Researcher: One glutamate on our target, a peroxiredoxin from Betaproteobacteria, meets two different loops of the starting nanobody.

The target sequence is: MTPARGGLALMVWSCGPGDAERAATPFVVAQAAAALDLEVEMLFTARSVHWLLAAQQGTKLGFGSEQLPVRDYLQACADAGVRILACSQALAARGLGRDALASQCAGLGGTVAFVERTQDPRWRALVF

The starting nanobody is: QVQLVESGGGLVQAGDSLRVSCAGSGFPFDFLALGWFRQAPGKEREFVASIIAVGKTKYADSVRGRFTISRDNAESMMYLQMNSLKPEDTAVYYCAAHLLFAVLRRSPDDYHYWGQGTQVTVSS

Structure prediction before any mutation:
């Protein structure tokens, strides 16, 4: 019997507008995990849901002078099979719905689903 | 600032082997996705091969089975071993890198940094 593929669940909550380096770090980890053939989910909540907004796709992330638009990070992760989820409560708190999200976003998610990942022995969870 | 410098080009005969190298500096090499491209006179720059830090690779169909891309992150080096060379392999070979380090890309437009190129000439 072949073991099931391992998974990595990332909660991204602490980075908001103007913190390009902190905001890049969860994308770097997600890309590395996907390259290692892990199943990857990212949940953006609190002020970090900002990075999933369609209107913010040109905003740059990165380390020092080596920065790229967030759309490049999102597209690379989506192309690698990373499921990118926006917290519905965080959107509602901003007066926004699903129609405000970037096309790379796979859908809405929430804290209950994230906690379920932390209880699944095939998954590891990281919080950013 | 990321800098890339190619070396090892030269003139060889058809059927020969040649190894070209790319030395990187100015950024942690294992956080770069890397590629080789080539450009013959009068033609557009074309994809040859790419490699990411975990060792996954892609090759153009025209070189698969003959060329091998590799990297040594500790020494900040990338290599292209070219075997069974043909006159149609004649080109300037360019080292390239992009910041989405875990993603393989084939388009020159996806690469952010480029070397100056090294000439490879294969005579019949």

Modeller: That is target Glu66, beside a largely nonpolar helical surface. Numbering runs sequentially along each chain, without an antibody scheme. All structures here, and all verdicts on whether binding rises, falls or holds, are computed rather than measured. Each round is compared with the baseline, the best design so far.

Researcher: In the binder's CDR3, Leu100 rests against target Leu68, Asp72, Tyr73 and Ala76. What does leucine 100 to asparagine do?

Modeller: Predicted binding is reduced. No reliable pose emerges, but a polar amide probably suits this mostly greasy patch less well than leucine.

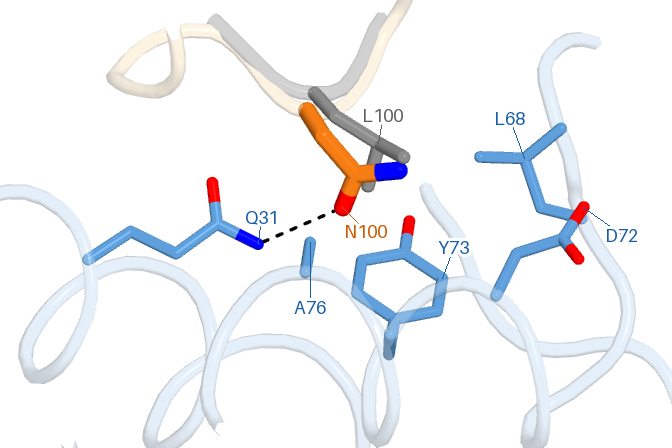
Leucine 100 to asparagine, with the old side chain gray, the new one orange, and target Gln31, Leu68, Asp72, Tyr73 and Ala76 blue. Only one of the repeated predictions is pictured each time, with dashes for its possible hydrogen bonds; the description keeps to bonds found in a majority of the models.

Researcher: Lys56 in CDR2 forms a salt bridge with target Asp37 and hydrogen-bonds to the backbone of target Ala35. What about lysine 56 to serine?

Modeller: It scores below the baseline. Its placement is uncertain, though a short, neutral serine presumably cannot replace those bonds.

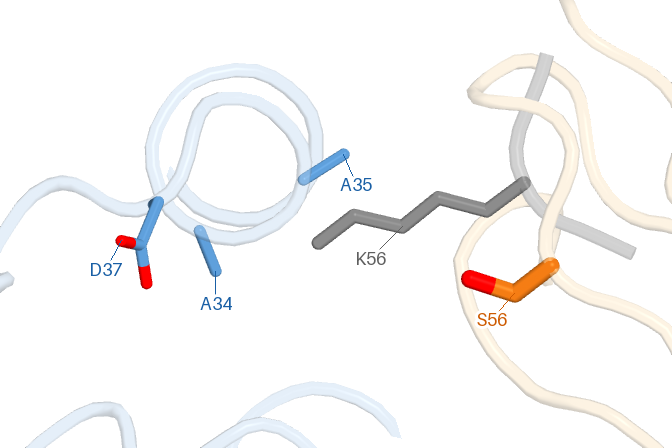
Lysine 56 to serine, with target Ala34, Ala35 and Asp37.

Researcher: CDR3's Leu99 lies against target Glu66 and Leu68. How does leucine 99 to histidine fare?

Modeller: The modelled interface deteriorates. Without a dependable structure, I can only infer that a polar ring fits beside target Leu68 less comfortably.

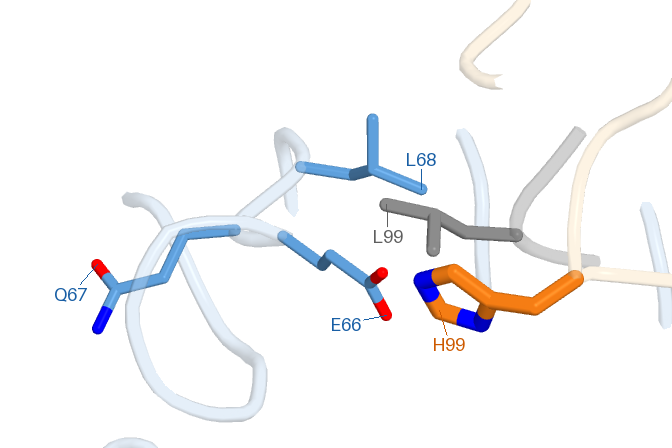
Leucine 99 to histidine, with target Glu66, Gln67 and Leu68.

Researcher: And arginine 105 to histidine? That CDR3 arginine makes a salt bridge with target Asp79.

Modeller: Predicted binding is essentially unchanged, and the baseline keeps arginine. The new contacts are unresolved, but histidine is mostly uncharged, so the bridge may contribute little.

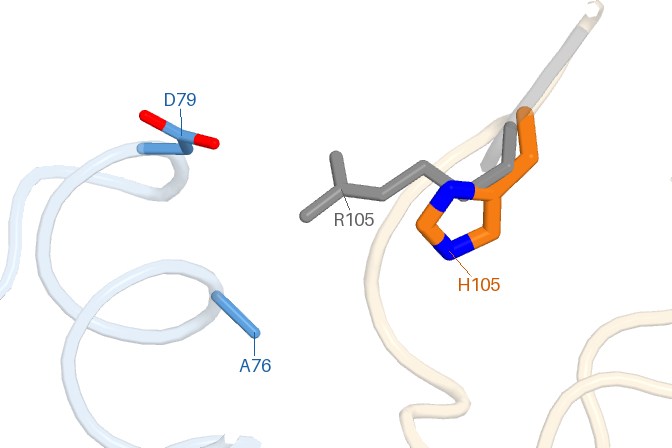
Arginine 105 to histidine, with target Ala76 and Asp79.

Researcher: Back at the leucine touching target Glu66 and Leu68, what comes of leucine 99 to proline?

Modeller: A predicted loss, with no trustworthy pose. Proline may distort the loop, although the loss with histidine too suggests that leucine's own packing matters.

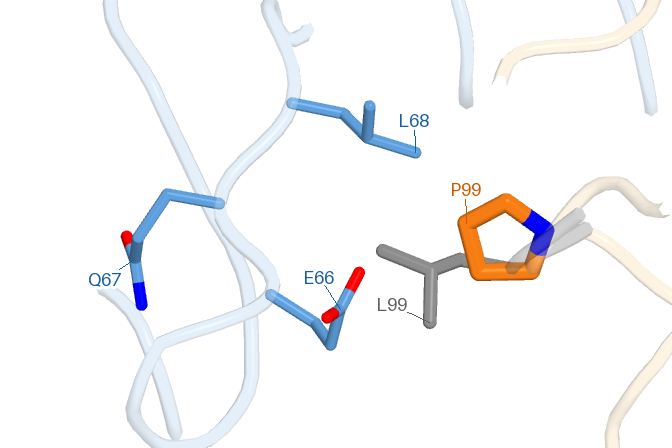
Leucine 99 to proline, with target Glu66, Gln67 and Leu68.

Researcher: This round pairs leucine 104 to proline with tyrosine 113 to histidine, both in CDR3. Leu104 has no lasting target contact, while Tyr113 touches and hydrogen-bonds to target Glu66. What happens?

Modeller: The modelled interface improves, and both mutations enter the baseline. His113 keeps a hydrogen bond to Glu66, and Pro104 makes no consistent contact. The backbone of binder Val2 gains a hydrogen bond to Glu66, while binder Val103 shifts from target Ala76 to Ala80. The loop may settle differently, but this round cannot apportion the credit.

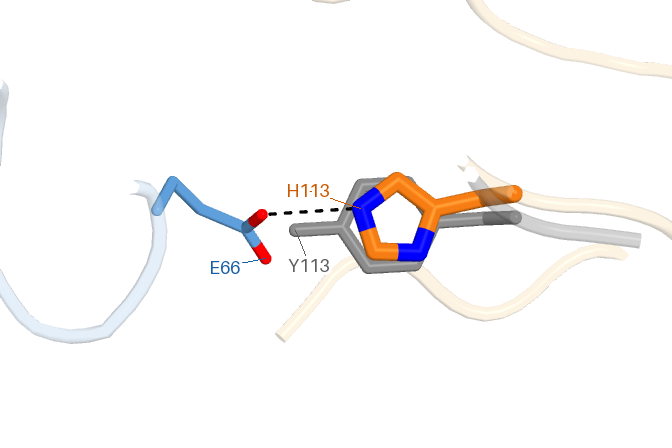
Tyrosine 113 to histidine, with target Glu66.

Researcher: Ala102 in CDR3 touches target Gln31. What about alanine 102 to tyrosine?

Modeller: That scores below the baseline. The ring cannot be placed with confidence; it may be too bulky to fit against the target's helices.

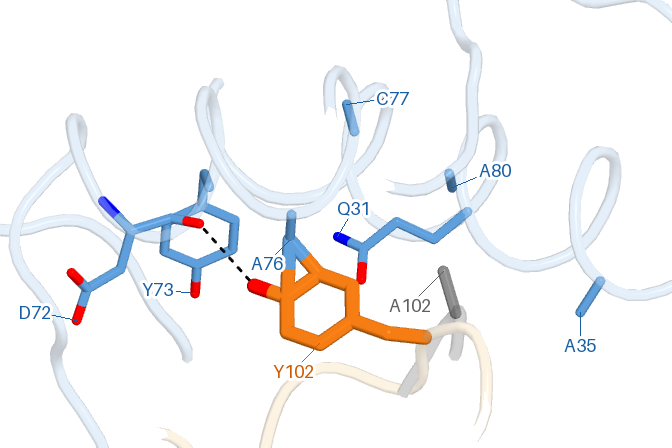
Alanine 102 to tyrosine, with target residues including Gln31, Ala35, Tyr73 and Ala76.

Researcher: In CDR1, Phe27 leans on target Glu66. What does phenylalanine 27 to tyrosine give?

Modeller: Predicted binding is improved, so tyrosine is carried forward. It leans on the same glutamate, and the contacts do not explain the gain. A hydroxyl might simply suit these polar surroundings.

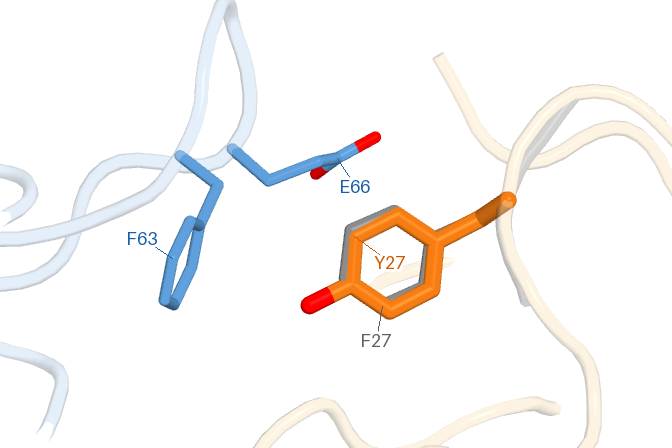
Phenylalanine 27 to tyrosine, with target Phe63 and Glu66.

Researcher: How about lysine 56 to leucine, replacing the residue bonded to target Ala35 and Asp37?

Modeller: The result is a predicted loss. Leucine finds no stable contact with the target. Together with serine, this suggests that the position needs lysine's reach and positive charge.

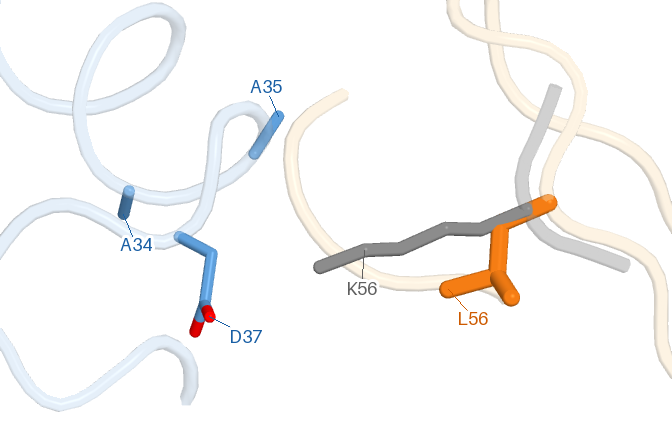
Lysine 56 to leucine, with target Ala34, Ala35 and Asp37.

Researcher: Next come leucine 100 to histidine and alanine 102 to leucine together. Both old residues now touch target Gln31, and Leu100 still meets target Leu68, Asp72, Tyr73 and Ala76. How does the pair fare?

Modeller: It scores far below the baseline and yields no convincing pose. Polarity at 100 and bulk at 102 could both hurt, as earlier rounds suggest, but their shares cannot be separated.

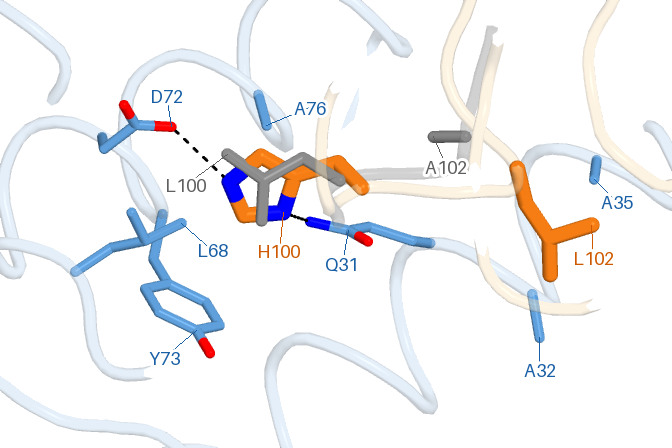
Leucine 100 to histidine and alanine 102 to leucine, with target residues including Gln31, Leu68 and Tyr73.

Researcher: CDR1's Phe31 contacts target Val28. What follows from phenylalanine 31 to methionine?

Modeller: A predicted gain, which the baseline adopts. Binder Met31 retains the Val28 contact and also reaches target Phe63. Its flexible, nonpolar chain probably follows this surface better than a rigid ring.

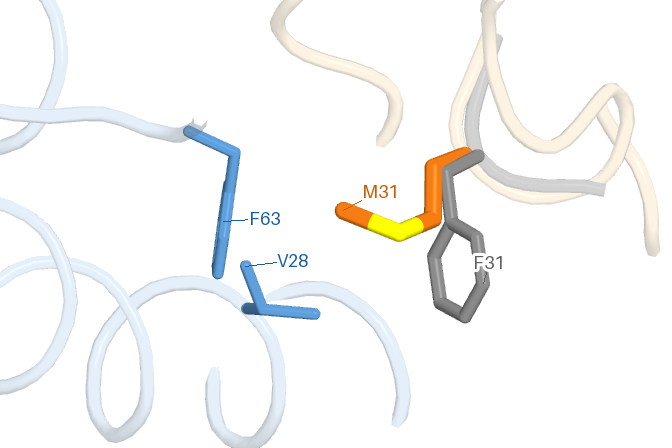
Phenylalanine 31 to methionine, with target Val28 and Phe63.

Researcher: Binder His113 now both packs against and hydrogen-bonds to target Glu66. What about histidine 113 to tyrosine, restoring the original residue?

Modeller: The modelled interface deteriorates sharply, so histidine stays. Tyrosine keeps the hydrogen bond but loses the packing, and a new backbone hydrogen bond from binder Ala102 to target Gln31 does not compensate. The smaller ring seems to fit better in this baseline. That supports a role for histidine in the earlier paired gain, while Pro104's contribution remains unknown.

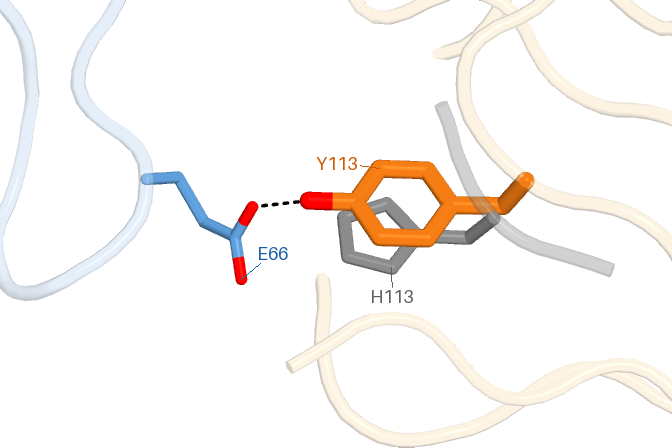
Histidine 113 to tyrosine, with target Glu66.

Researcher: Phe101 in CDR3 sits against target Val28, Gln31 and Ala32, with a backbone hydrogen bond to Gln31. What does phenylalanine 101 to tyrosine do?

Modeller: Predicted binding is greatly reduced. Tyrosine keeps the backbone bond and the Val28 and Ala32 contacts, but no longer packs against Gln31. Binder Met31 also loses both target Val28 and Phe63. The added hydroxyl probably disrupts a snug nonpolar cluster.

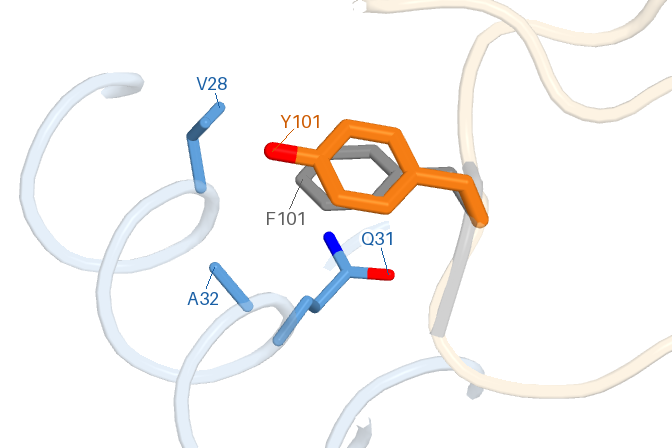
Phenylalanine 101 to tyrosine, with target Val28, Gln31 and Ala32.

Researcher: And valine 103 to alanine, where CDR3 touches target Ala80?

Modeller: It scores above the baseline and replaces it. Alanine makes no persistent target contact, so the contacts offer no explanation. Perhaps a smaller side chain lets the loop seat more easily.

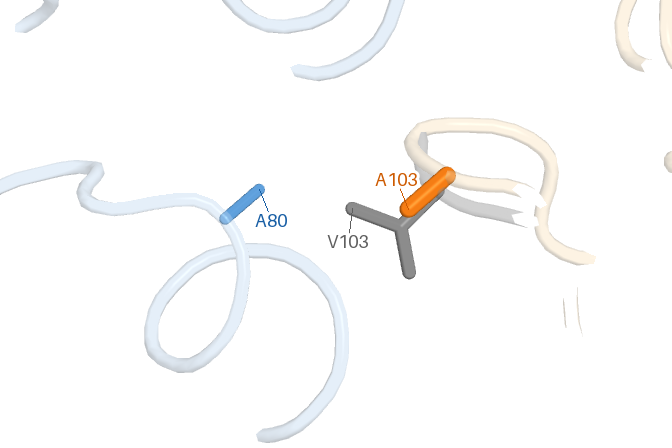
Valine 103 to alanine, with target Ala80.

Researcher: What about phenylalanine 101 to lysine, replacing the ring against target Val28, Gln31 and Ala32?

Modeller: That brings a large predicted loss. The geometry is uncertain, but burying a charge there is probably costly. As with tyrosine, the site appears to resist a polar tip.

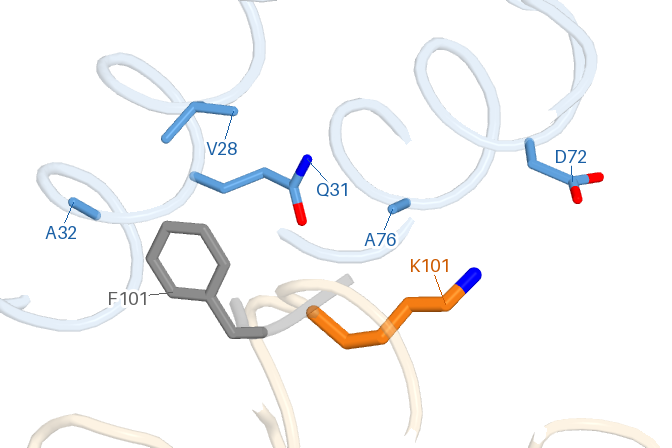
Phenylalanine 101 to lysine, with target Val28, Gln31, Ala32, Asp72 and Ala76.

Researcher: Ile52 in CDR2 only grazes target Ala35. How does isoleucine 52 to glutamine fare?

Modeller: The modelled interface deteriorates greatly. Glutamine also just brushes Ala35, while binder Leu100 loses its contact with target Gln31. These small shifts hardly explain so large a loss; isoleucine may help support the binding loops.

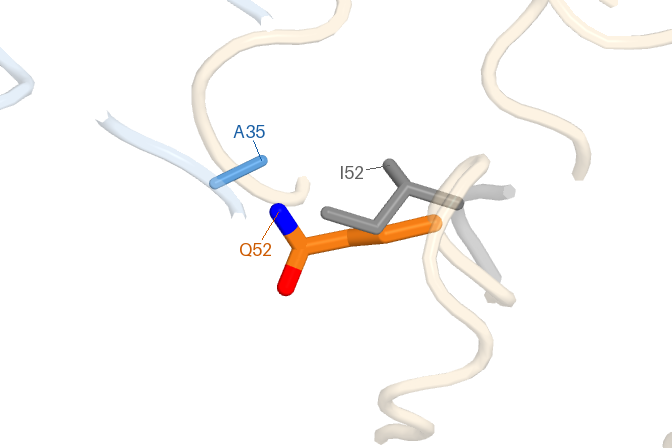
Isoleucine 52 to glutamine, with target Ala35.

Researcher: Which design comes out best overall?

Modeller: The one carrying phenylalanine 27 to tyrosine, phenylalanine 31 to methionine, valine 103 to alanine, leucine 104 to proline and tyrosine 113 to histidine. It scores far above the start, with moderate confidence in its predicted interface.

Its sequence is: QVQLVESGGGLVQAGDSLRVSCAGSGYPFDMLALGWFRQAPGKEREFVASIIAVGKTKYADSVRGRFTISRDNAESMMYLQMNSLKPEDTAVYYCAAHLLFAAPRRSPDDYHHWGQGTQVTVSS

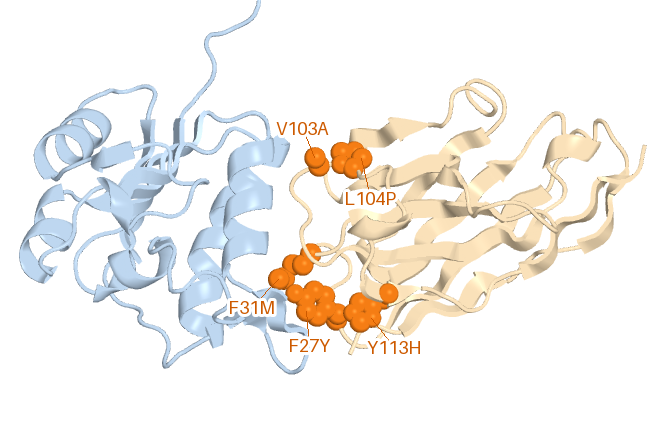
The final complex, with the target pale blue, the binder pale orange and side chains that differ from the start as orange spheres.

Researcher: So what does this target want from a binder?

Modeller: The predictions favor a nonpolar CDR3 core: Leu99 against target Leu68, Leu100 across target Leu68, Tyr73 and Ala76, and Phe101 on target Val28 and Ala32. Flexible Met31 in CDR1 extends that packing to target Phe63.

Around the core, they favor a long, positive side chain at binder position 56 for target Asp37 and the Ala35 backbone. Target Glu66 is best met by the binder's Tyr27, His113 and Val2 backbone. Small alanines are preferred at binder positions 102 and 103, and Ile52 is worth keeping despite its faint contact.

They argue against polar replacements at binder positions 52, 99, 100 and 101, even a single added hydroxyl at 101. They also disfavor proline at 99, bulk at 102 and removing the charge at 56.